# Nanobody mutants against a bacterial tail assembly chaperone

The target is a tail assembly chaperone from bacteria.

Target sequence: MGFKLDQSGTYKWPVTVEVPIDNGKHDKHKFDGEFKRVTQSRIREMNELIQSGDLTDVDLAKEVLVGWEGIEDDQGNELKFSQSKLKQLLDVPMVATAIAKSFFDSIVGAKTKN

Starting nanobody, numbered sequentially rather than by an antibody scheme: DVQLVESGGGLVHPGGSLRLSCAASGRTHIILAMGWFRQAPGKDREFVAAIRTDDGSTYYADSVQGRFTISRDNDKNSVYLQMNSLKPEDTAVYYCAALEFNTDSDDEEDYDYWGRGTQVTVSS

Predicted structure:
Amino acid sequence: MGFKLDQSGTYKWPVTVEVPIDNGKHDKHKFDGEFKRVTQSRIREMNELIQSGDLTDVDLAKEVLVGWEGIEDDQGNELKFSQSKLKQLLDVPMVATAIAKSFFDSIVGAKTKN
Amino acid sequence: DVQLVESGGGLVHPGGSLRLSCAASGRTHIILAMGWFRQAPGKDREFVAAIRTDDGSTYYADSVQGRFTISRDNDKNSVYLQMNSLKPEDTAVYYCAALEFNTDSDDEEDYDYWGRGTQVTVSS
Repeated sequence: MGFKLDQSGTYKWPVTVEVPIDNGKHDKHKFDGEFKRVTQSRIREMNELIQSGDLTDVDLAKEVLVGWEGIEDDQGNELKFSQSKLKQLLDVPMVATAIAKSFFDSIVGAKTKN
Repeated sequence: DVQLVESGGGLVHPGGSLRLSCAASGRTHIILAMGWFRQAPGKDREFVAAIRTDDGSTYYADSVQGRFTISRDNDKNSVYLQMNSLKPEDTAVYYCAALEFNTDSDDEEDYDYWGRGTQVTVSS
């Protein structure tokens, strides 16, 4: 099976949210995000809009995050993905930034791991 | 922070045609789909058609498939609904709507921005 021109669909990628705690440290919270595949032309447009201040991390997350695994509600049950719950998640500090960073890490290519 | 303005409604005879327009303004680069819903008197508002901004995919309610065509002018952030072969049951207020989340486009609860609506009347 060769390379297919139509690259539609989704993929899963880890998202790490770093929450500040005492003594200048961070707690790391991880979940798996499901990202929409985007075209190279849209990626270029995103970068241009980010540079001009016309696209925020929240805007980016709304566009590219289409699912998740590993987020819990206050009773420890799995929080199912929905637009309503995504709106709530994006209001939590650091989350939109973490999603945006993880998304760009996924499309720029991973650093060489040792 | 997105505003939608519909135009093109009116009175038309059965079998006729009408073209609706919707212009978006404000923070239009966050719009991921635009579409049309309609509401006849005494009935629930229903999905008509939508178009996605990322890949141009179009979606139609079964009742309008083959008769209506949704299209988008990328340069003007406008969508159009070409309505052909109009029937009396197409009589309704037509609303333009836009959504900013990457989700299904046929559920009205997912749309964040709404126009005021334009009346379409199909009558002999």

All structures and effects on binding described here come from computation, not experiment.

## CDR3, Leu32 and the surface around target Lys62

The first mutant changes two CDR3 residues of the starting nanobody, Phe101 to Val and Asp110 to Ser, and the modelled interface deteriorates. In the parent, meaning the best design so far, Phe101 lies against target Lys62, Gln83, Leu86 and Lys87, while Asp110 rests on Gln83 and hydrogen-bonds to it through its own backbone. The mutant cannot be placed reliably on the target. Both replacements are smaller and may cover less surface, but their effects cannot be separated.

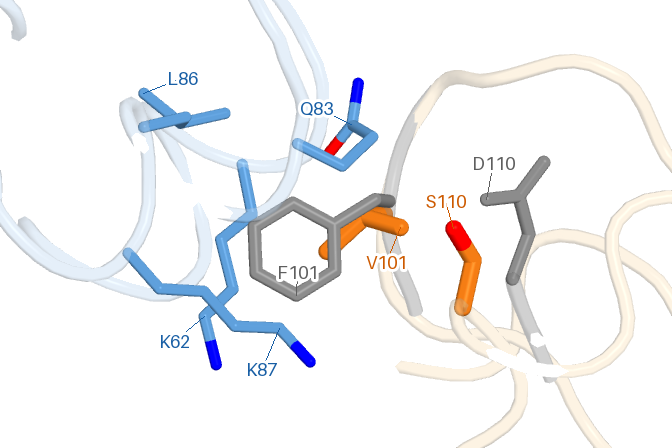
Phe101 to Val and Asp110 to Ser, with old side chains in gray, new ones in orange, and target Lys62, Gln83, Leu86 and Lys87 in blue. Only one of the repeated predictions is pictured each time, with dashes for its possible hydrogen bonds; a bond that most other predictions lack is treated as absent in the text.

With Phe101 to Gln alone, the modelled interface also deteriorates, and no dependable complex emerges. The ring's neighbours on the target include a leucine and two lysines, whose long hydrocarbon stems can form a greasy surface despite their charged tips. A flexible, polar amide probably suits that surface poorly.

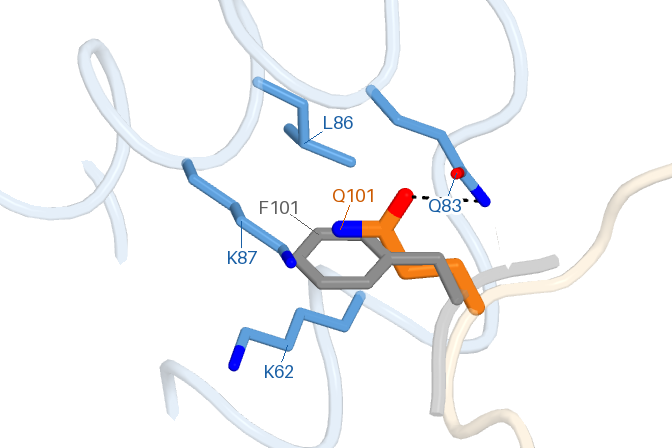
Phe101 to Gln among target Lys62, Gln83, Leu86 and Lys87.

Next door, Asn102 to Leu makes the modelled interface deteriorate. Asn102 shares a backbone-to-backbone hydrogen bond with target Lys62, bonds to the backbone of Glu63, and sits against Glu63 and Val66. Leucine is similar in size, but its side chain cannot hydrogen-bond, which may be why the mutant finds no convincing position.

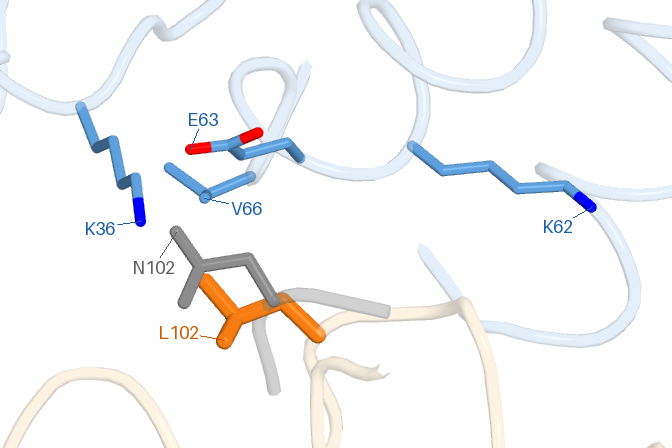
Asn102 to Leu beside target Lys36, Lys62, Glu63 and Val66.

In CDR1, the mutation is Leu32 to Ala, and the modelled interface deteriorates. Leu32 leans on target Glu63, a contact that a lone methyl group is probably too short to keep. This remains an inference, since the mutant's placement is uncertain.

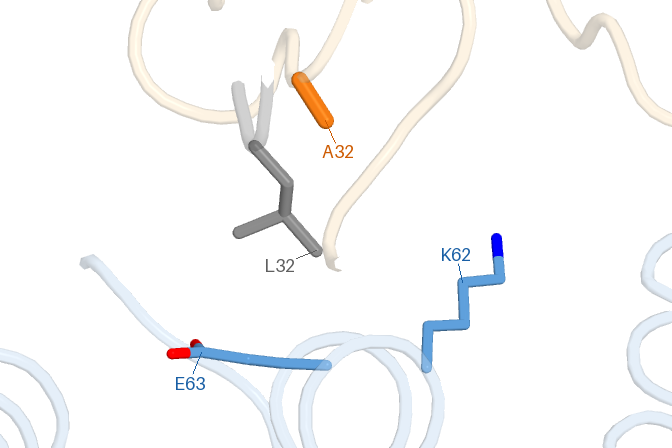
Leu32 to Ala near target Lys62 and Glu63.

Back in CDR3, Phe101 to His causes the modelled interface to deteriorate, leaving no trustworthy arrangement of the two proteins. Histidine offers a flat ring to the patch around target Leu86, but a smaller and more polar one. Aromatic character alone is apparently not enough.

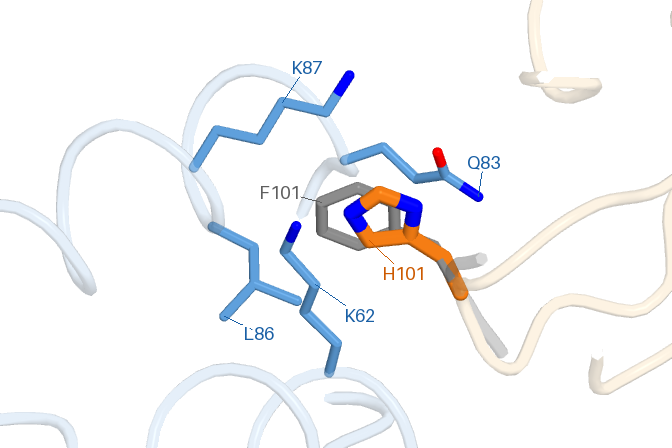
Phe101 to His with target Lys62, Gln83, Leu86 and Lys87.

The next mutant combines Leu32 to Asn, Asp54 to Tyr and Glu100 to Asp, one in each CDR. Its modelled interface deteriorates. In the parent, Leu32 touches target Glu63, and binder Asp54 and Glu100 form salt bridges with target Lys36 and Lys62, respectively. The mutations make one contact polar, remove one charge and shorten the reach of another. Any of these could explain the lack of a reliable complex.

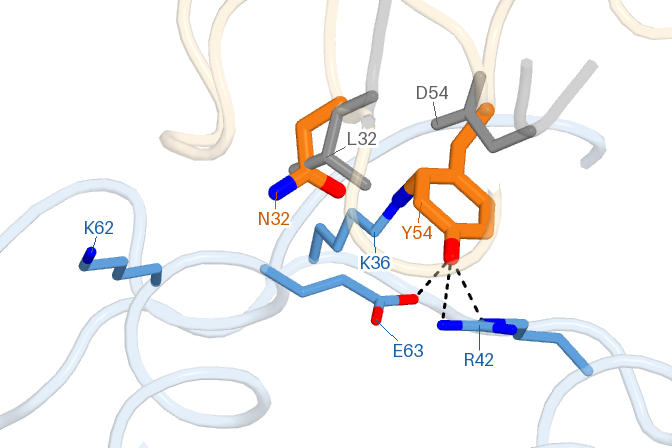
Binder Asp54 to Tyr and Leu32 to Asn, with target Lys36, Arg42, Lys62 and Glu63.

Pairing Leu32 to Tyr with Asn102 to Thr makes the modelled interface deteriorate, so the starting design remains the parent. Both original residues meet target Glu63, and the new contacts cannot be assigned with confidence. Threonine may fall short of the backbone that asparagine reaches, or tyrosine may fit badly.

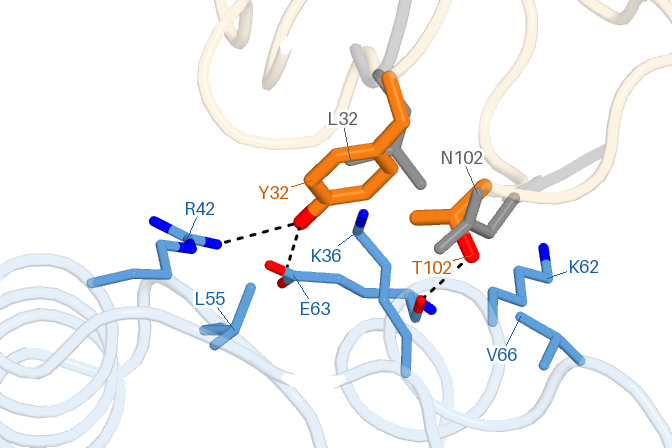
Asn102 to Thr and Leu32 to Tyr amid target residues including Lys62, Glu63 and Val66.

## Charged positions and the CDR1 edge

With Ala33 to Arg in CDR1 and Asp112 to Glu in CDR3, the modelled interface improves, and this mutant becomes the parent. Position 33 has no stable contact with the target before or after. Asp112 forms a salt bridge with target Lys87, whereas Glu112 only grazes Lys62 and Lys87. The contacts do not explain the gain, and neither mutation can be credited alone.

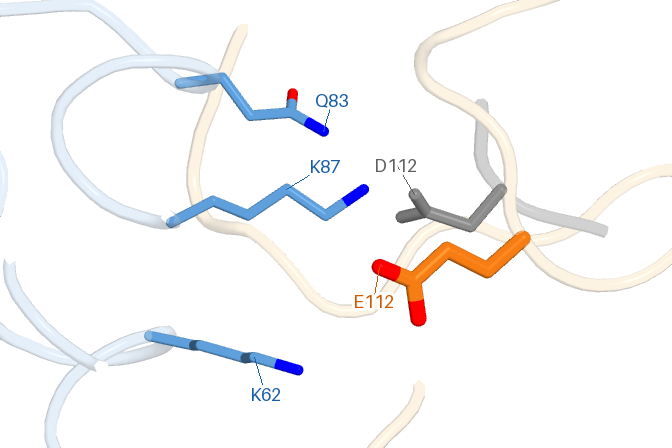
Asp112 to Glu near target Lys62, Gln83 and Lys87.

Arg52 to Lys in CDR2, together with Glu108 to Pro in CDR3, leaves the modelled interface essentially unchanged. Arg52 sits close to target Lys36, positive against positive, while Lys52 makes no persistent contact. Position 108 has none in either form. Easing that apparent repulsion brings no net benefit in this pair, and the parent is kept.

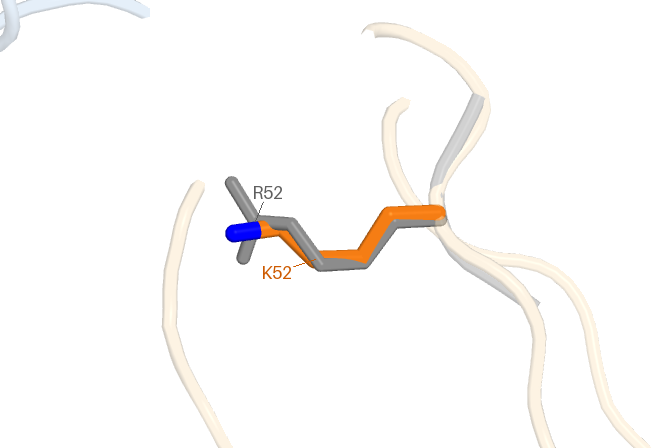
Arg52 to Lys, with no target residue near enough to be drawn.

After Ile30 to Leu, Leu32 to Phe and Glu112 to Asp, the modelled interface holds about level, and the mutations are not carried forward. Position 30 still rests on target Asp59, and position 32 on Glu63. Asp112 recovers the salt bridge to target Lys87, while Asn102 loses touch with target Val66. Unless opposing effects cancel, both CDR1 positions seem to accept another sizeable hydrophobic side chain.

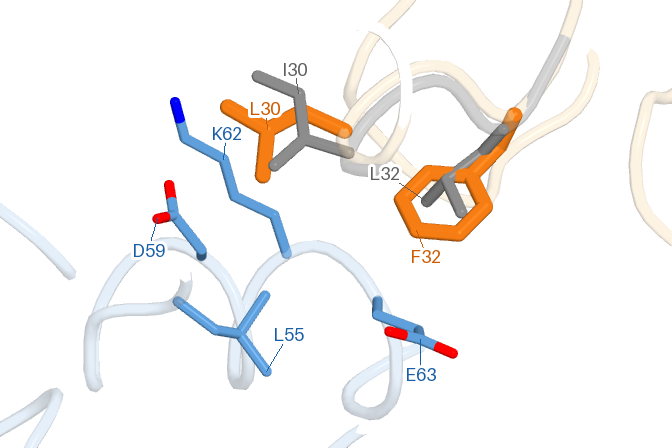
Ile30 to Leu and Leu32 to Phe, with target Leu55, Asp59, Lys62 and Glu63.

Under His29 to Asn, Leu32 to Asp and Asn102 to Asp, the modelled interface deteriorates sharply. His29 lies on target Leu49 and Asp54 and hydrogen-bonds to the latter's backbone, and positions 32 and 102 both touch target Glu63. The mutant has no credible docked position. Two new carboxylates beside a glutamate would be expected to repel it, although losing the ring at 29 may contribute too.

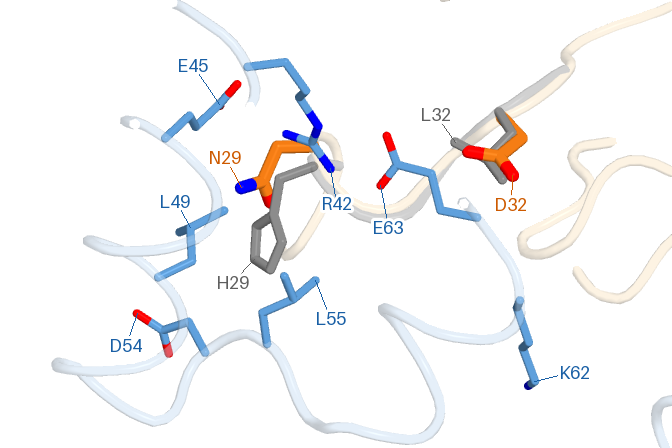
His29 to Asn and Leu32 to Asp, overlaid on the parent's pose, with target residues including Leu49, Asp54 and Glu63.

Another mutant carries His29 to Tyr, Arg52 to Lys and Glu108 to Pro. The modelled interface improves, and all three pass into the new parent. Tyr29 keeps the histidine's contacts with target Leu49 and Asp54, and its backbone gains a hydrogen bond to target Arg42. Lys52 and Pro108 make no lasting contact, and binder Glu100 no longer sits near the like charge of target Asp59. Because the mutations at 52 and 108 are neutral as a pair on the same parent, tyrosine is the likely source of the gain, perhaps by seating the loop better.

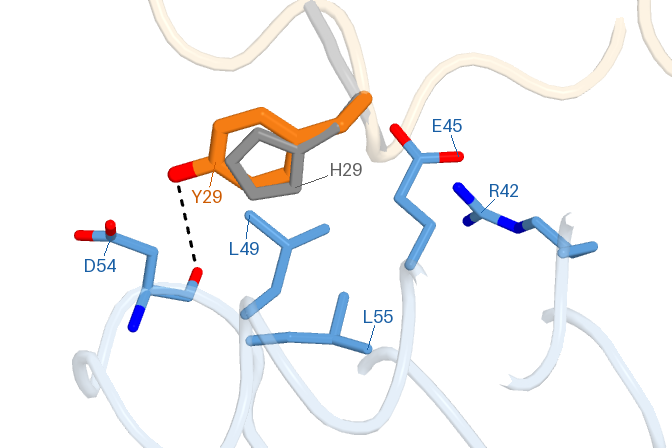
His29 to Tyr beside target Arg42, Glu45, Leu49, Asp54 and Leu55.

## The loops around target Gln83

Glu100 to Gln plus Phe101 to Leu makes the modelled interface deteriorate severely, and no well-defined complex remains. Glutamine has the shape of Glu100 but lacks the charge for its salt bridge to target Lys62. Leucine is hydrophobic but lacks the broad face that Phe101 presents to target Lys62, Gln83, Leu86 and Lys87. Either seemingly mild change could be responsible.

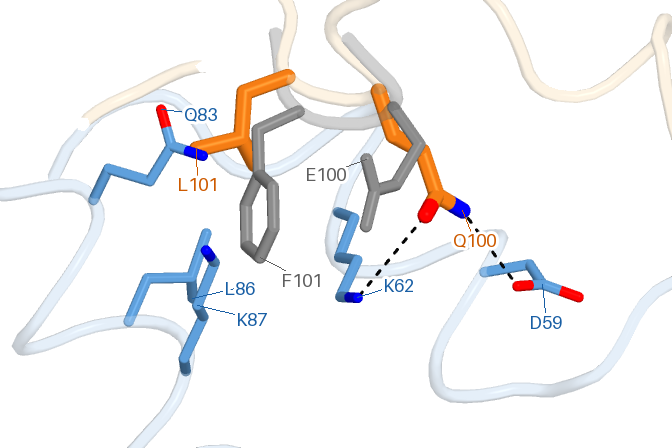
Phe101 to Leu and Glu100 to Gln, with target Asp59, Lys62, Gln83, Leu86 and Lys87.

When Arg27 to Lys, Thr103 to Tyr and Asp110 to Ser come together, the modelled interface deteriorates greatly. In CDR1, Lys27 keeps the salt bridge to target Asp59 but loses arginine's hydrogen bond to the backbone of target Asp54. In CDR3, Thr103 both touches and hydrogen-bonds to target Gln83, which Tyr103 merely brushes. Ser110 keeps the backbone bond to Gln83 but not the packing. Elsewhere, Tyr29 gains contact with target Leu55, and Glu100 again approaches target Asp59. The looser hold on Gln83 is one plausible cause among several.

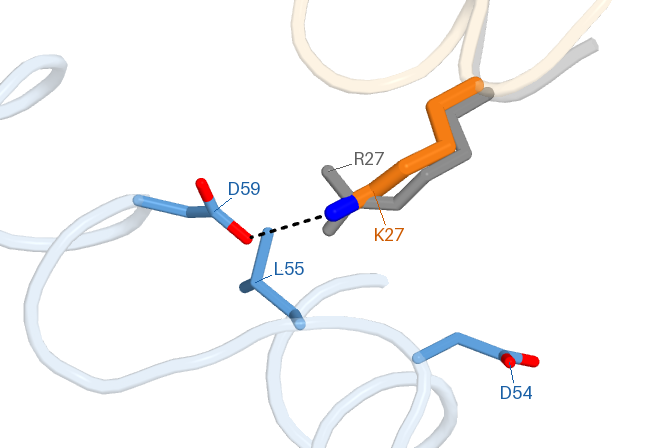
Arg27 to Lys near target Asp54, Leu55 and Asp59.

With the single CDR3 mutation Leu99 to Ser, the modelled interface improves, and Ser99 joins the parent. Either residue only skims target Gln83, so the effect looks indirect. Binder Arg33 now hydrogen-bonds to Gln83, and binder Asp55 gains a salt bridge with target Lys36. Against that, Lys52 comes near the same positive Lys36, and Glu100 loses its packing against target Lys62 while keeping the salt bridge. The smaller side chain may give the loops room to settle differently.

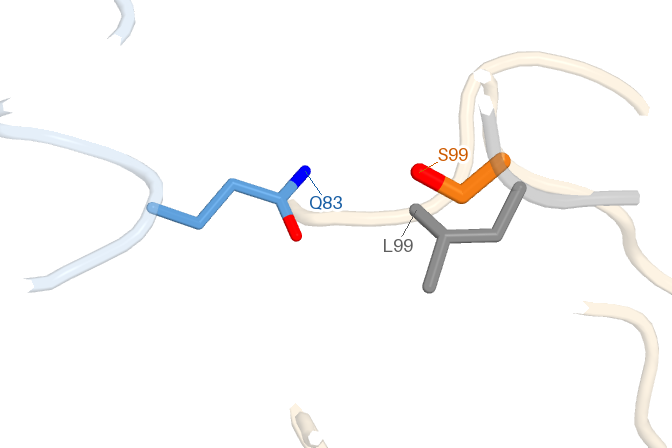
Leu99 to Ser next to target Gln83.

The combination of Tyr29 to His, Arg33 to Ile and Thr103 to Val makes the modelled interface deteriorate steeply. His29 still lies on target Leu49 and Asp54, and bonds to the Asp54 backbone, but the bond to target Arg42 goes. Val103 stays against target Phe81, as Thr103 does in this parent, yet lacks the hydroxyl, and both positions 33 and 103 lose their hydrogen bonds to target Gln83. Asn102 also slips off target Val66. The lost polar links are a likely cause, though no one mutation is isolated.

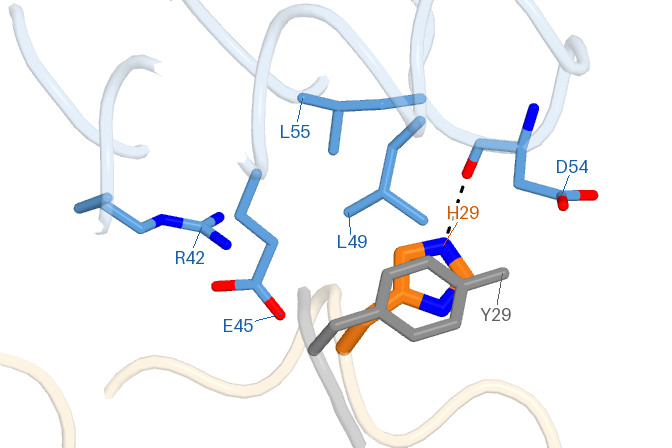
Tyr29 to His with target Arg42, Glu45, Leu49, Asp54 and Leu55.

Arg33 to Met is tested on its own, and the modelled interface deteriorates by a wide margin. Methionine is long but uncharged, and makes no stable contact where arginine bonds to target Gln83. The salt bridge from binder Asp55 to target Lys36 disappears as well, along with the close approach of Lys52 to that lysine. In this parent Arg33 matters in its own right, perhaps both as a hydrogen-bond donor and as a support for CDR2.

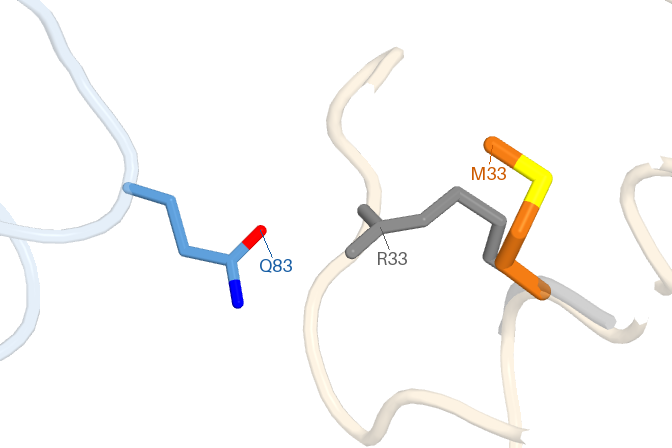
Arg33 to Met near target Gln83.

With Thr103 to Trp, the modelled interface deteriorates drastically, and the nanobody's position becomes uncertain. Threonine is compact enough to touch target Phe81 while hydrogen-bonding to Gln83. A bulky indole probably cannot do both, in keeping with the sparse contact seen for tyrosine here.

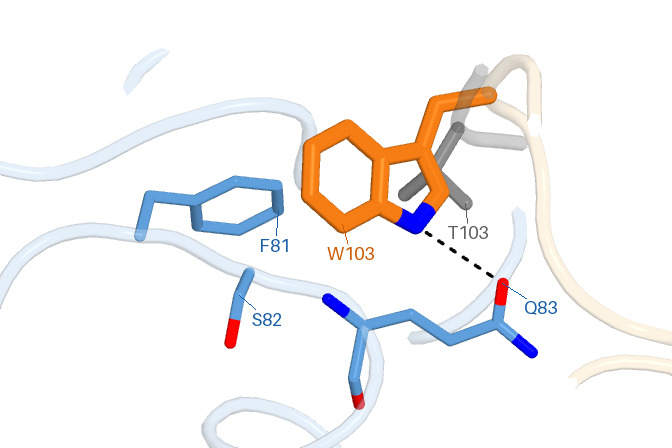
Thr103 to Trp beside target Phe81, Ser82 and Gln83.

## The whole interface

The best design is the Leu99 to Ser mutant, which also inherits His29 to Tyr, Ala33 to Arg, Arg52 to Lys, Glu108 to Pro and Asp112 to Glu. Its modelled interface is confidently predicted and improves greatly on the start.

Final sequence: DVQLVESGGGLVHPGGSLRLSCAASGRTYIILRMGWFRQAPGKDREFVAAIKTDDGSTYYADSVQGRFTISRDNDKNSVYLQMNSLKPEDTAVYYCAASEFNTDSDDPEDYEYWGRGTQVTVSS

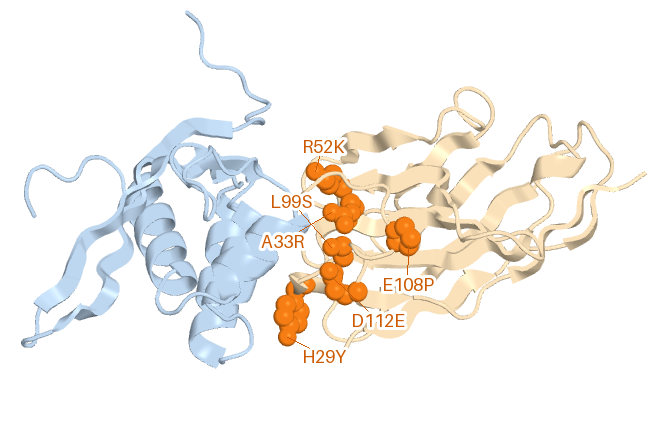
The final complex, with the target in pale blue, the binder in pale orange, and side chains that differ from the start as orange spheres.

The predictions favor a CDR3 built around Phe101, whose nonpolar ring covers target Lys62, Gln83, Leu86 and Lys87, and Asn102, which hydrogen-bonds to the target backbone at Lys62 and Glu63. They also favor surrounding target Gln83 with hydrogen-bond partners: Arg33, a compact Thr103, the Asp110 backbone and, in the final model, Glu112. Serine is preferred to leucine at nearby position 99.

In CDR1, the models favor tyrosine at 29, against target Leu49 and Asp54, and accept sizeable hydrophobic residues at 30 and 32. Complementary charges complete the site, with binder Arg27 facing target Asp59, binder Glu100 facing target Lys62, and binder Asp54 and Asp55 facing target Lys36, although none of these is mutated alone.

The predictions argue against polar replacements at 101, leucine at 102, alanine at 32, methionine in place of Arg33 and a bulky ring at 103. Less certainly, they also disfavor acidic side chains next to target Glu63.